# Substitutions in a minibinder against hypoxanthine phosphoribosyltransferase

The target was hypoxanthine phosphoribosyltransferase.

Target sequence: MRQPTKSSSTAGTTELGPVVFEAAEIAAAVSRVAEEIRSDFRGERILMVGVLKGALLFLSDLMRELADHPLTIDFVVVSSYGSNAHGRNGVRLLKDLDQSPDVEHVLLVEDIVDEGFTLSYLLNNMRSRKAASVRSCALIDKPFRRAVDVKADYVGLHAASDDFLVGYGLDFQERFRNLPHIRQLQSRVPT

Starting binder sequence: MTRAEDSRVAARFFARVLALIEAGRYDEGRALNDEFDAFLLANPDIYDRFIGGNRYLARLLAKHD

The two are predicted to dock like this:
């Protein structure tokens, strides 16, 4: 019996690929998004809600760019269920807000929107809890796998390909979140 | 061209079409997105990675036909 060529050999070939977004590019996107938000909210207090853990770095930099604008921060953690996000197996809150969103101007802050299930769930959730307004901000928009009709109100960067991205809070198996830039993750294969 | 070079060209197509859409220059965006489609058809080794982006841009442009 031949040793099965199980996924372990495939898993051992995953490695960091080229930089997709440089640190300076990310910083410029954060600054631009901050100005768009400042312009739209016009001094109204913002409840910024970070979707952990991926949004940690983006939220941290974004709020510091808004140092002259009234805001408070809170966090949520959501689960994602398999391919069947309908009915009772859909997205659920694992960690909810410490504050009530009632009568607040909520800004959801995500690292990336791809299929859109998390963003759609959170938008509906905040609106059903009587937020005065709900807007959303994503560092990266990756619409190729969009499964629901949703779009972030503020987008920092646009992914041009279906490559898997890591860095600046984005992870693979909890790895690479601390990179100062964003890279594609790729399989190492002979050329 | 190498796969890496083709990927950079494809990414530039995507960015340029999106910029035209954001600027309201829809006819130019549509023409360039047709070039993007042709480029992907000519480069099958990157097609699957970028065709979703081309189709997304086409949907955005269709809203302004």
């Amino acid at each position: 019996m031949r040793q099965p060529t199980k996924s372990s050999s495939t898993a051992g070939t995953t490695e960091l690929g080229p930089v997709v977004f440089e640190a300076a590019e990310i910083a410029a996107a954060v600054s631009r998004v901050a100005e768009e938000i400042r312009s739209d909210f016009r001094g109204e207090r913002i409840l910024m809600v970070g979707v952990l853990k991926g949004a940690l770095l983006f939220l941290s930099d974004l709020m510091r760019e808004l140092a002259d604008h009234p805001l408070t921060i809170d966090f949520v953690v959501v689960s994602s269920y398999g391919s069947n996000a309908h009915g009772r197996n859909g997205v659920r809150l694992l960690k909810d807000l410490d504050q009530s969103p009632d009568v607040e101007h909520v800004l959801l802050v995500e690292d990336i929107v791809d299929e859109g299930f998390t963003l759609s769930y959170l938008l509906n959730n905040m609106r059903s809890r009587k937020a005065a307004s709900v807007r959303s901000c994503a560092l990266i928009d990756k619409p190729f796998r969009r499964a629901v009709d949703v779009k972030a109100d503020y987008v920092g960067l646009h992914a041009a390909s279906d490559d898997f991205l890591v860095g600046y809070g984005l992870d693979f198996q909890e790895r690479f979140r601390n990179l100062p830039h964003i890279r594609q993750l790729q399989s190492r294969v002979p050329t | 061209m190498t796969r890496a070079e083709d990927s950079r060209v494809a990414a530039r197509f995507f960015a340029r079409v999106l910029a035209l859409i954001e600027a309201g220059r829809y006819d130019e965006g549509r023409a360039l997105n047709d070039e993007f489609d042709a480029f992907l058809l000519a480069n099958p080794d990157i097609y699957d990675r970028f065709i979703g982006g081309n189709r997304y841009l086409a949907r955005l442009l269709a809203k302004h036909d």

All structures were computed, and every binding outcome came from a predicted interface score rather than a measurement.

## Arg49 to Tyr

Replacing binder Arg49 with Tyr gave a mutant inferior by the score to the starting design, which remained the baseline. From helix 3, Arg49 had formed a backbone-to-backbone hydrogen bond with target Asp162 and both packed and formed a salt bridge with target Asp163. The mutant could not be placed reliably, but a neutral ring presumably suited this acidic loop less well than a positive charge.

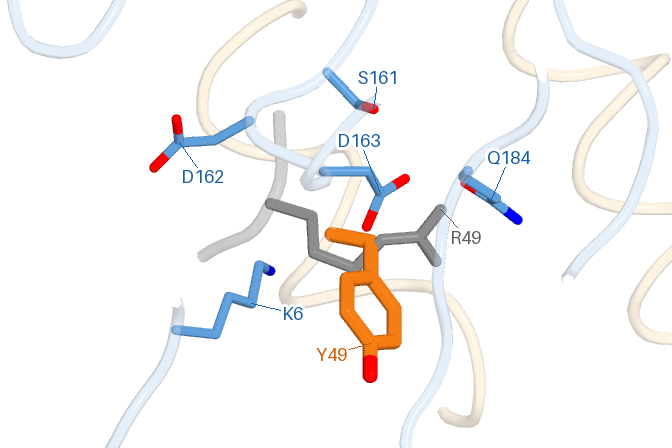
Binder Arg49 to Tyr, with the old side chain in gray, the new one in orange, and target residues including Asp162, Asp163 and Gln184 in blue. Dashes in these pictures mark polar contacts in a single prediction; the text goes by what most predictions agree on, which may be fewer bonds.

## Ala11 to Leu

The substitution of Ala11 to Leu in binder helix 1 was predicted to be deleterious and was dropped. Ala11 had only grazed target Ala160, and the mutant yielded no trustworthy bound model. There may have been too little room for a larger, branched side chain.

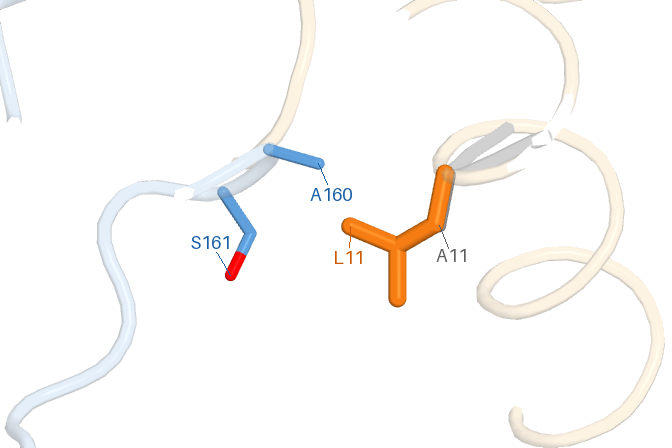
Binder Ala11 to Leu, superimposed on the baseline pose beside target Ala160 and Ser161.

## Gly29 to Ala

Changing Gly29 to Ala in binder helix 2 was predicted to be neutral, so the baseline stood. Neither residue made lasting contact with the target. Elsewhere, binder Tyr56 gained packing against target Phe144, without evident benefit.

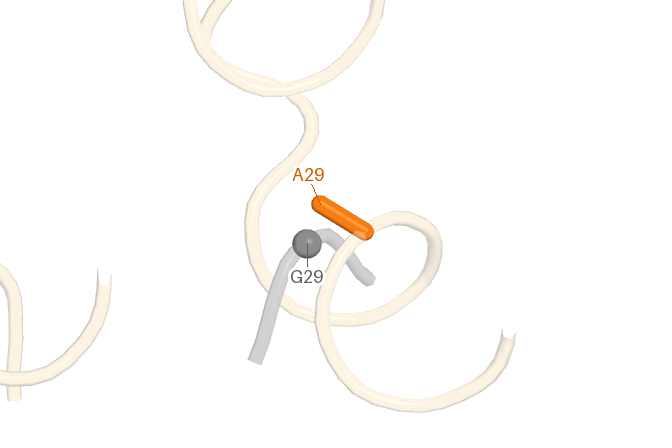
Binder Gly29 to Ala, with no target residue near enough to be drawn.

## Ala15 to Tyr

The Ala15 to Tyr mutant was far superior by the score and became the baseline. Ala15, in binder helix 1, had made no consistent target contact. Tyrosine lay against target His158 and Ala160 and hydrogen-bonded to the His158 backbone, while binder Arg49 gained a hydrogen bond to target Gln184. The longer side chain apparently bridged a gap, offering the target loop both a packing surface and a polar partner.

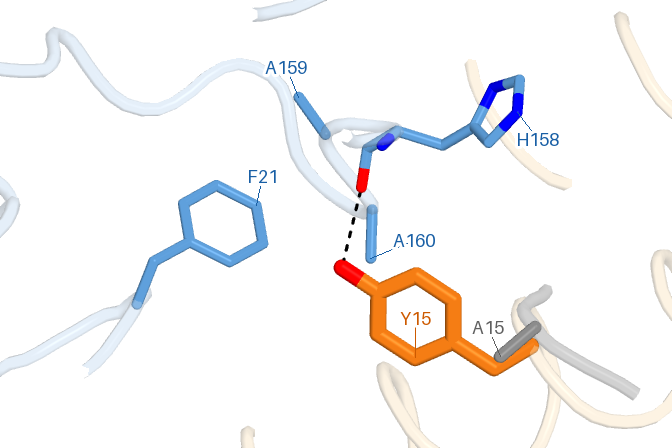
Binder Ala15 to Tyr beside target Phe21, His158, Ala159 and Ala160.

## Phe50 to Met

A deleterious effect was predicted for Phe50 to Met in binder helix 3, and phenylalanine was retained. Its ring had rested on target Ala160 and Ser161, whereas methionine reached only Ser161. The hydrogen bond from binder Arg49 to target Gln184 also disappeared. A flexible chain probably covered this stretch of loop less effectively than a broad, rigid ring.

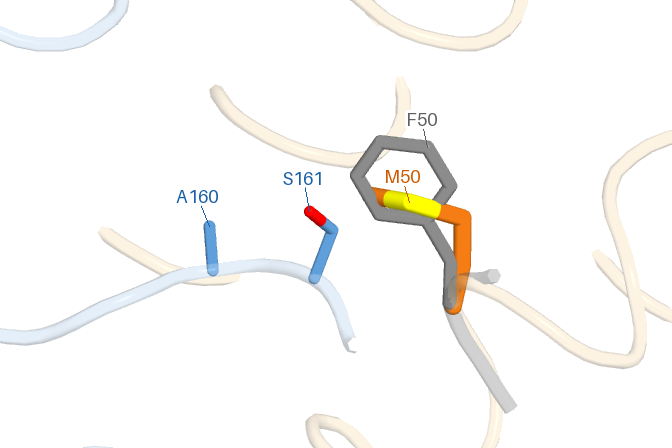
Binder Phe50 to Met beside target Ala160 and Ser161.

## Tyr15 to Phe

By the score, the binder with Tyr15 changed to Phe was far inferior to the baseline, and it was set aside. The ring still met target His158 and Ala160, but the hydrogen bond to the His158 backbone was gone. Because the two side chains differ only by a hydroxyl, the comparison suggested that this bond was central to the predicted advantage of tyrosine.

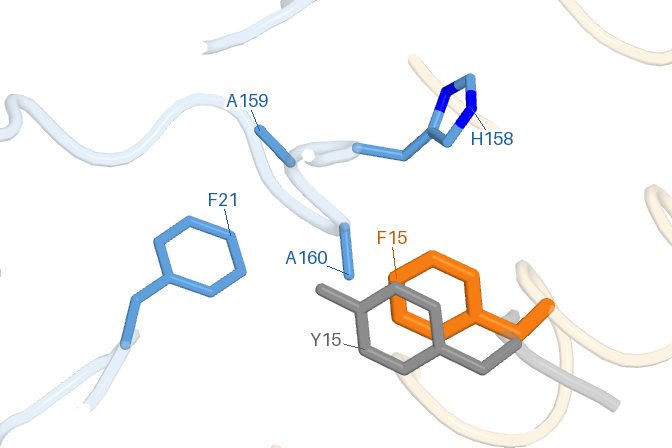
Binder Tyr15 to Phe, shown with target Phe21 and His158 through Ala160.

## Tyr15 to Gly

Substituting binder Tyr15 with Gly was predicted to be deleterious, leaving the baseline unchanged. Without a side chain, the position lost both its hydrogen bond to target His158 and its packing on His158 and Ala160. Glycine also tends to destabilize helices. The contacts did not explain why the penalty was nevertheless smaller than with phenylalanine.

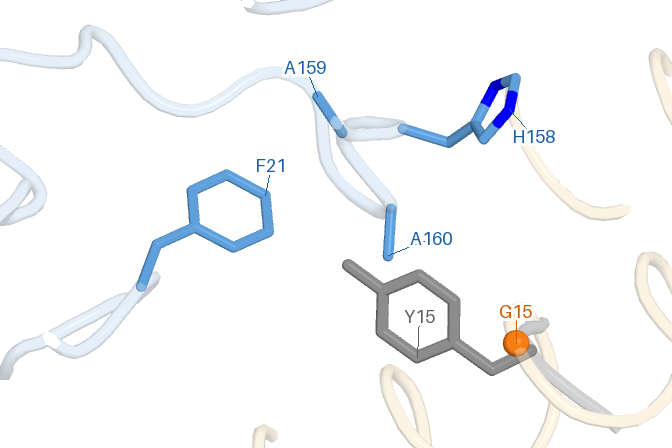
Binder Tyr15 to Gly near target Phe21, His158, Ala159 and Ala160.

## Gly53 to Tyr

Gly53 to Tyr, in binder helix 3, was predicted to be strongly deleterious and was not kept. Glycine had made only glancing contact with target Phe144, and no dependable arrangement of the mutant complex emerged. A bulky ring may not have fitted where the helix approached the target.

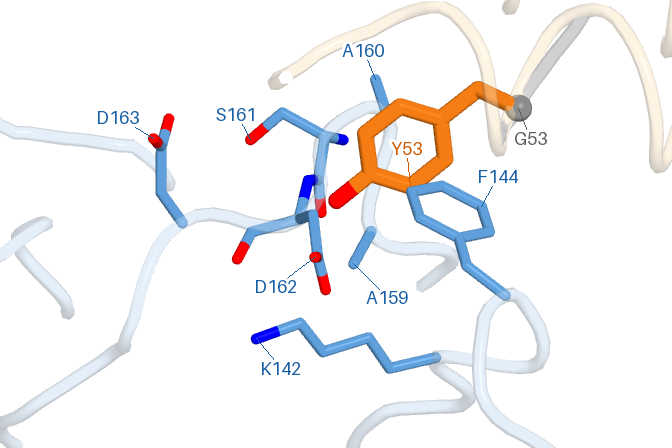
Binder Gly53 to Tyr, overlaid on the baseline pose among target residues including Phe144, Ala160 and Asp162.

## Phe50 to His

With binder Phe50 changed to His, the mutant was far inferior by the score and was discarded. Its position on the target was uncertain, so the fate of the packing on target Ala160 and Ser161 could not be assessed. Histidine is aromatic but smaller and more polar. Together with the methionine result, this suggested a preference for a side chain that was both flat and nonpolar.

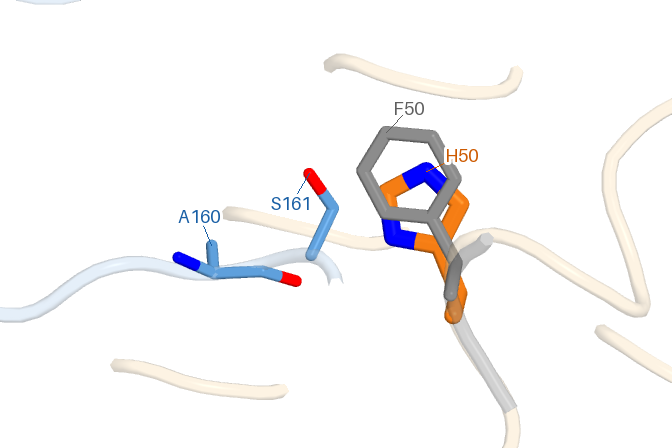
Binder Phe50 to His, shown with target Ala160 and Ser161.

## Tyr15 to Pro

The prediction for binder Tyr15 to Pro was strongly deleterious, and tyrosine stayed. No reliable complex was obtained. Proline could not supply the hydroxyl or the reach with which tyrosine had engaged target His158 and Ala160. Lacking a backbone amide hydrogen, it may also have distorted binder helix 1.

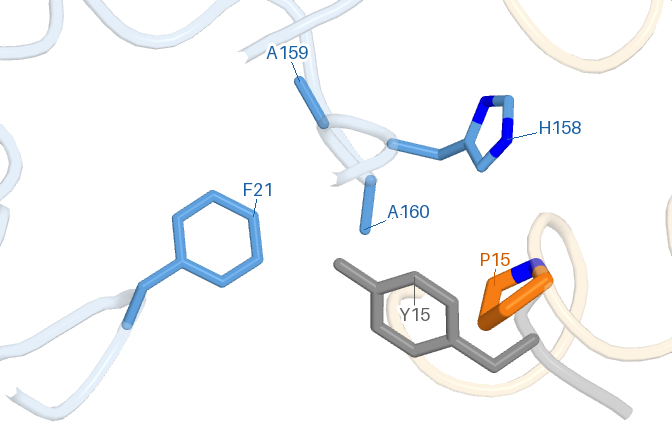
Binder Tyr15 to Pro beside target Phe21 and His158 through Ala160.

## Arg59 to Met

The Arg59 to Met mutant was about level with the baseline by the score and was not carried forward. Arg59, in binder helix 3, had only brushed target Pro143, and methionine made no persistent contact. Neither that marginal contact nor the positive charge appeared to contribute much.

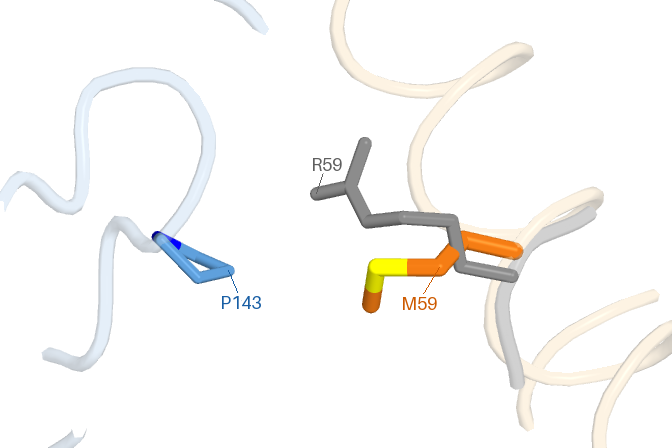
Binder Arg59 to Met near target Pro143.

## Gly52 to Leu

Replacing Gly52 with Leu in binder helix 3 was predicted to be beneficial, and this mutant, which retained Tyr15, became the baseline. Glycine had scarcely reached target Phe144, whereas leucine packed against both Phe144 and Arg145. Binder Tyr56 also gained contact with target Phe144. The benefit plausibly came from burying nonpolar surface, perhaps helped by the greater helix propensity of leucine.

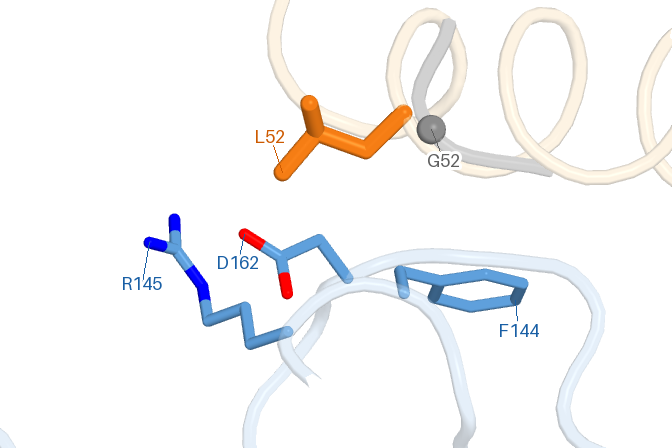
Binder Gly52 to Leu beside target Phe144, Arg145 and Asp162.

## Leu52 to Lys

Changing binder Leu52 to Lys produced a mutant inferior by the score, so leucine was kept. Lysine preserved contact with target Phe144 and formed a salt bridge with target Asp162, but packing on target Arg145 gave way to a close approach of like charges. Binder Phe14 also lost contact with target Phe144. Repulsion and reduced packing seemingly outweighed the new ion pair.

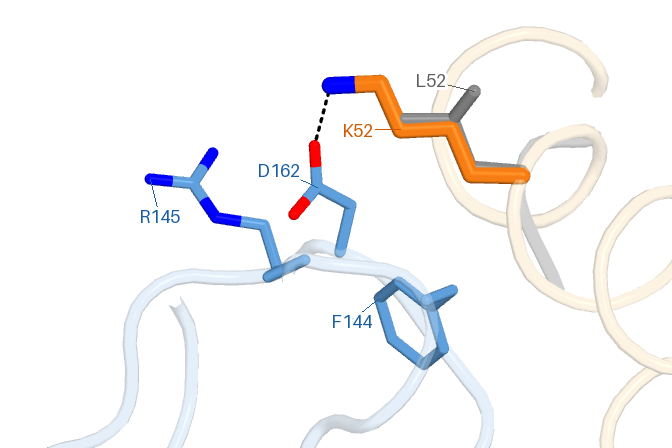
Binder Leu52 to Lys, shown with target Phe144, Arg145 and Asp162.

## Ala31 to Arg

A neutral effect was predicted for Ala31 to Arg in binder helix 2, and the substitution was not adopted. Neither side chain steadily engaged the target, which probably explained why the added length and charge made little difference.

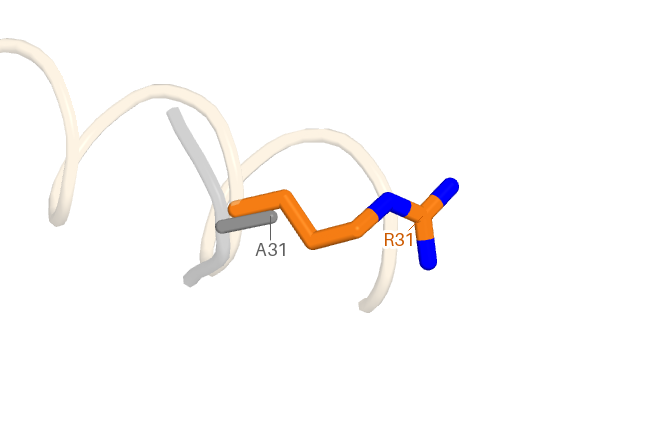
Binder Ala31 to Arg, with no target residue within drawing distance.

## Gly53 to Ala

The binder carrying Gly53 to Ala was superior by the score and replaced the baseline. The added methyl group turned a marginal contact with target Phe144 into packing, and binder Phe14 gained contact with target Ala159. Given the result for tyrosine on an earlier baseline, the site appeared to offer a small space that a methyl could fill but a ring would overcrowd. Alanine may also have steadied the helix.

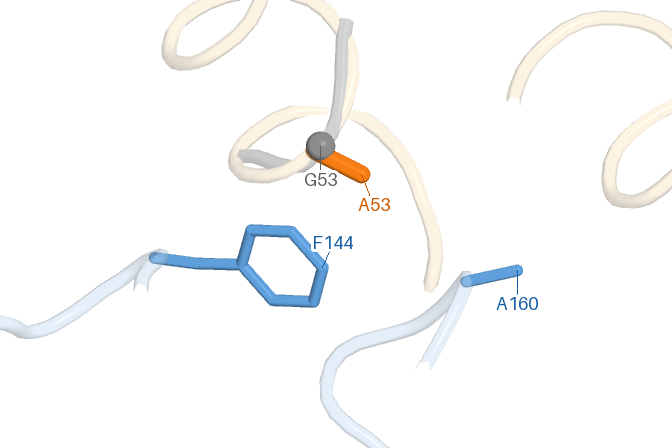
Binder Gly53 to Ala beside target Phe144 and Ala160.

## Ala15 to Tyr, Gly52 to Leu and Gly53 to Ala combined

The best design in the series carried these three substitutions. It was far superior to the starting design by the score, and its interface was predicted with confidence.

Final binder sequence: MTRAEDSRVAARFFYRVLALIEAGRYDEGRALNDEFDAFLLANPDIYDRFILANRYLARLLAKHD

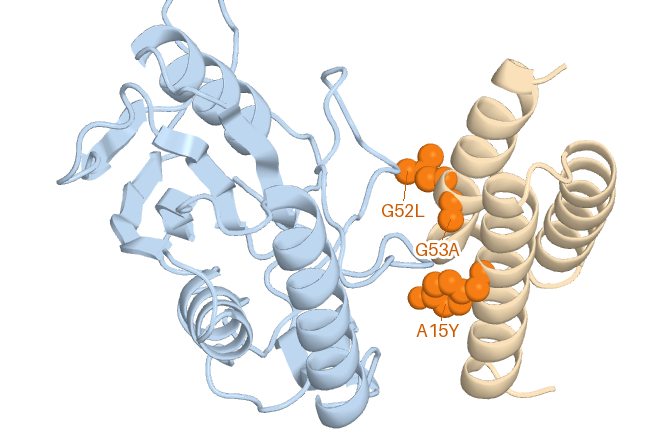
The whole final complex, with the target in pale blue, the binder in pale orange and the substituted binder side chains Tyr15, Leu52 and Ala53 as orange spheres.

The predictions favored a binder whose helices 1 and 3 covered two target loop segments, Pro143 through Arg145 and His158 through Asp163. On helix 1, the preferred residue at position 15 was tyrosine, with its ring on target His158 and Ala160 and its hydroxyl bonded to the His158 backbone. Binder Phe14 lay against target Phe144, Ala159 and Ala160, and binder Leu18 against target His158, although neither position was varied.

On helix 3, the models favored a positively charged arginine at position 49 for target Asp162, Asp163 and the strand residue Gln184, and a nonpolar aromatic ring at position 50 for target Ala160 and Ser161. Target Phe144 was best served by a hydrophobic leucine at binder position 52 and a small alanine at position 53. Binder Tyr56, also unvaried, added packing on target Pro143 and Phe144.

The predictions argued against bulky side chains at binder positions 11 and 53, loss of the hydroxyl or introduction of glycine or proline at 15, tyrosine at 49, methionine or histidine at 50, and a positive charge at 52 beside target Arg145. The substitutions tried at binder positions 29, 31 and 59, which had little or no target contact, left predicted binding essentially unchanged.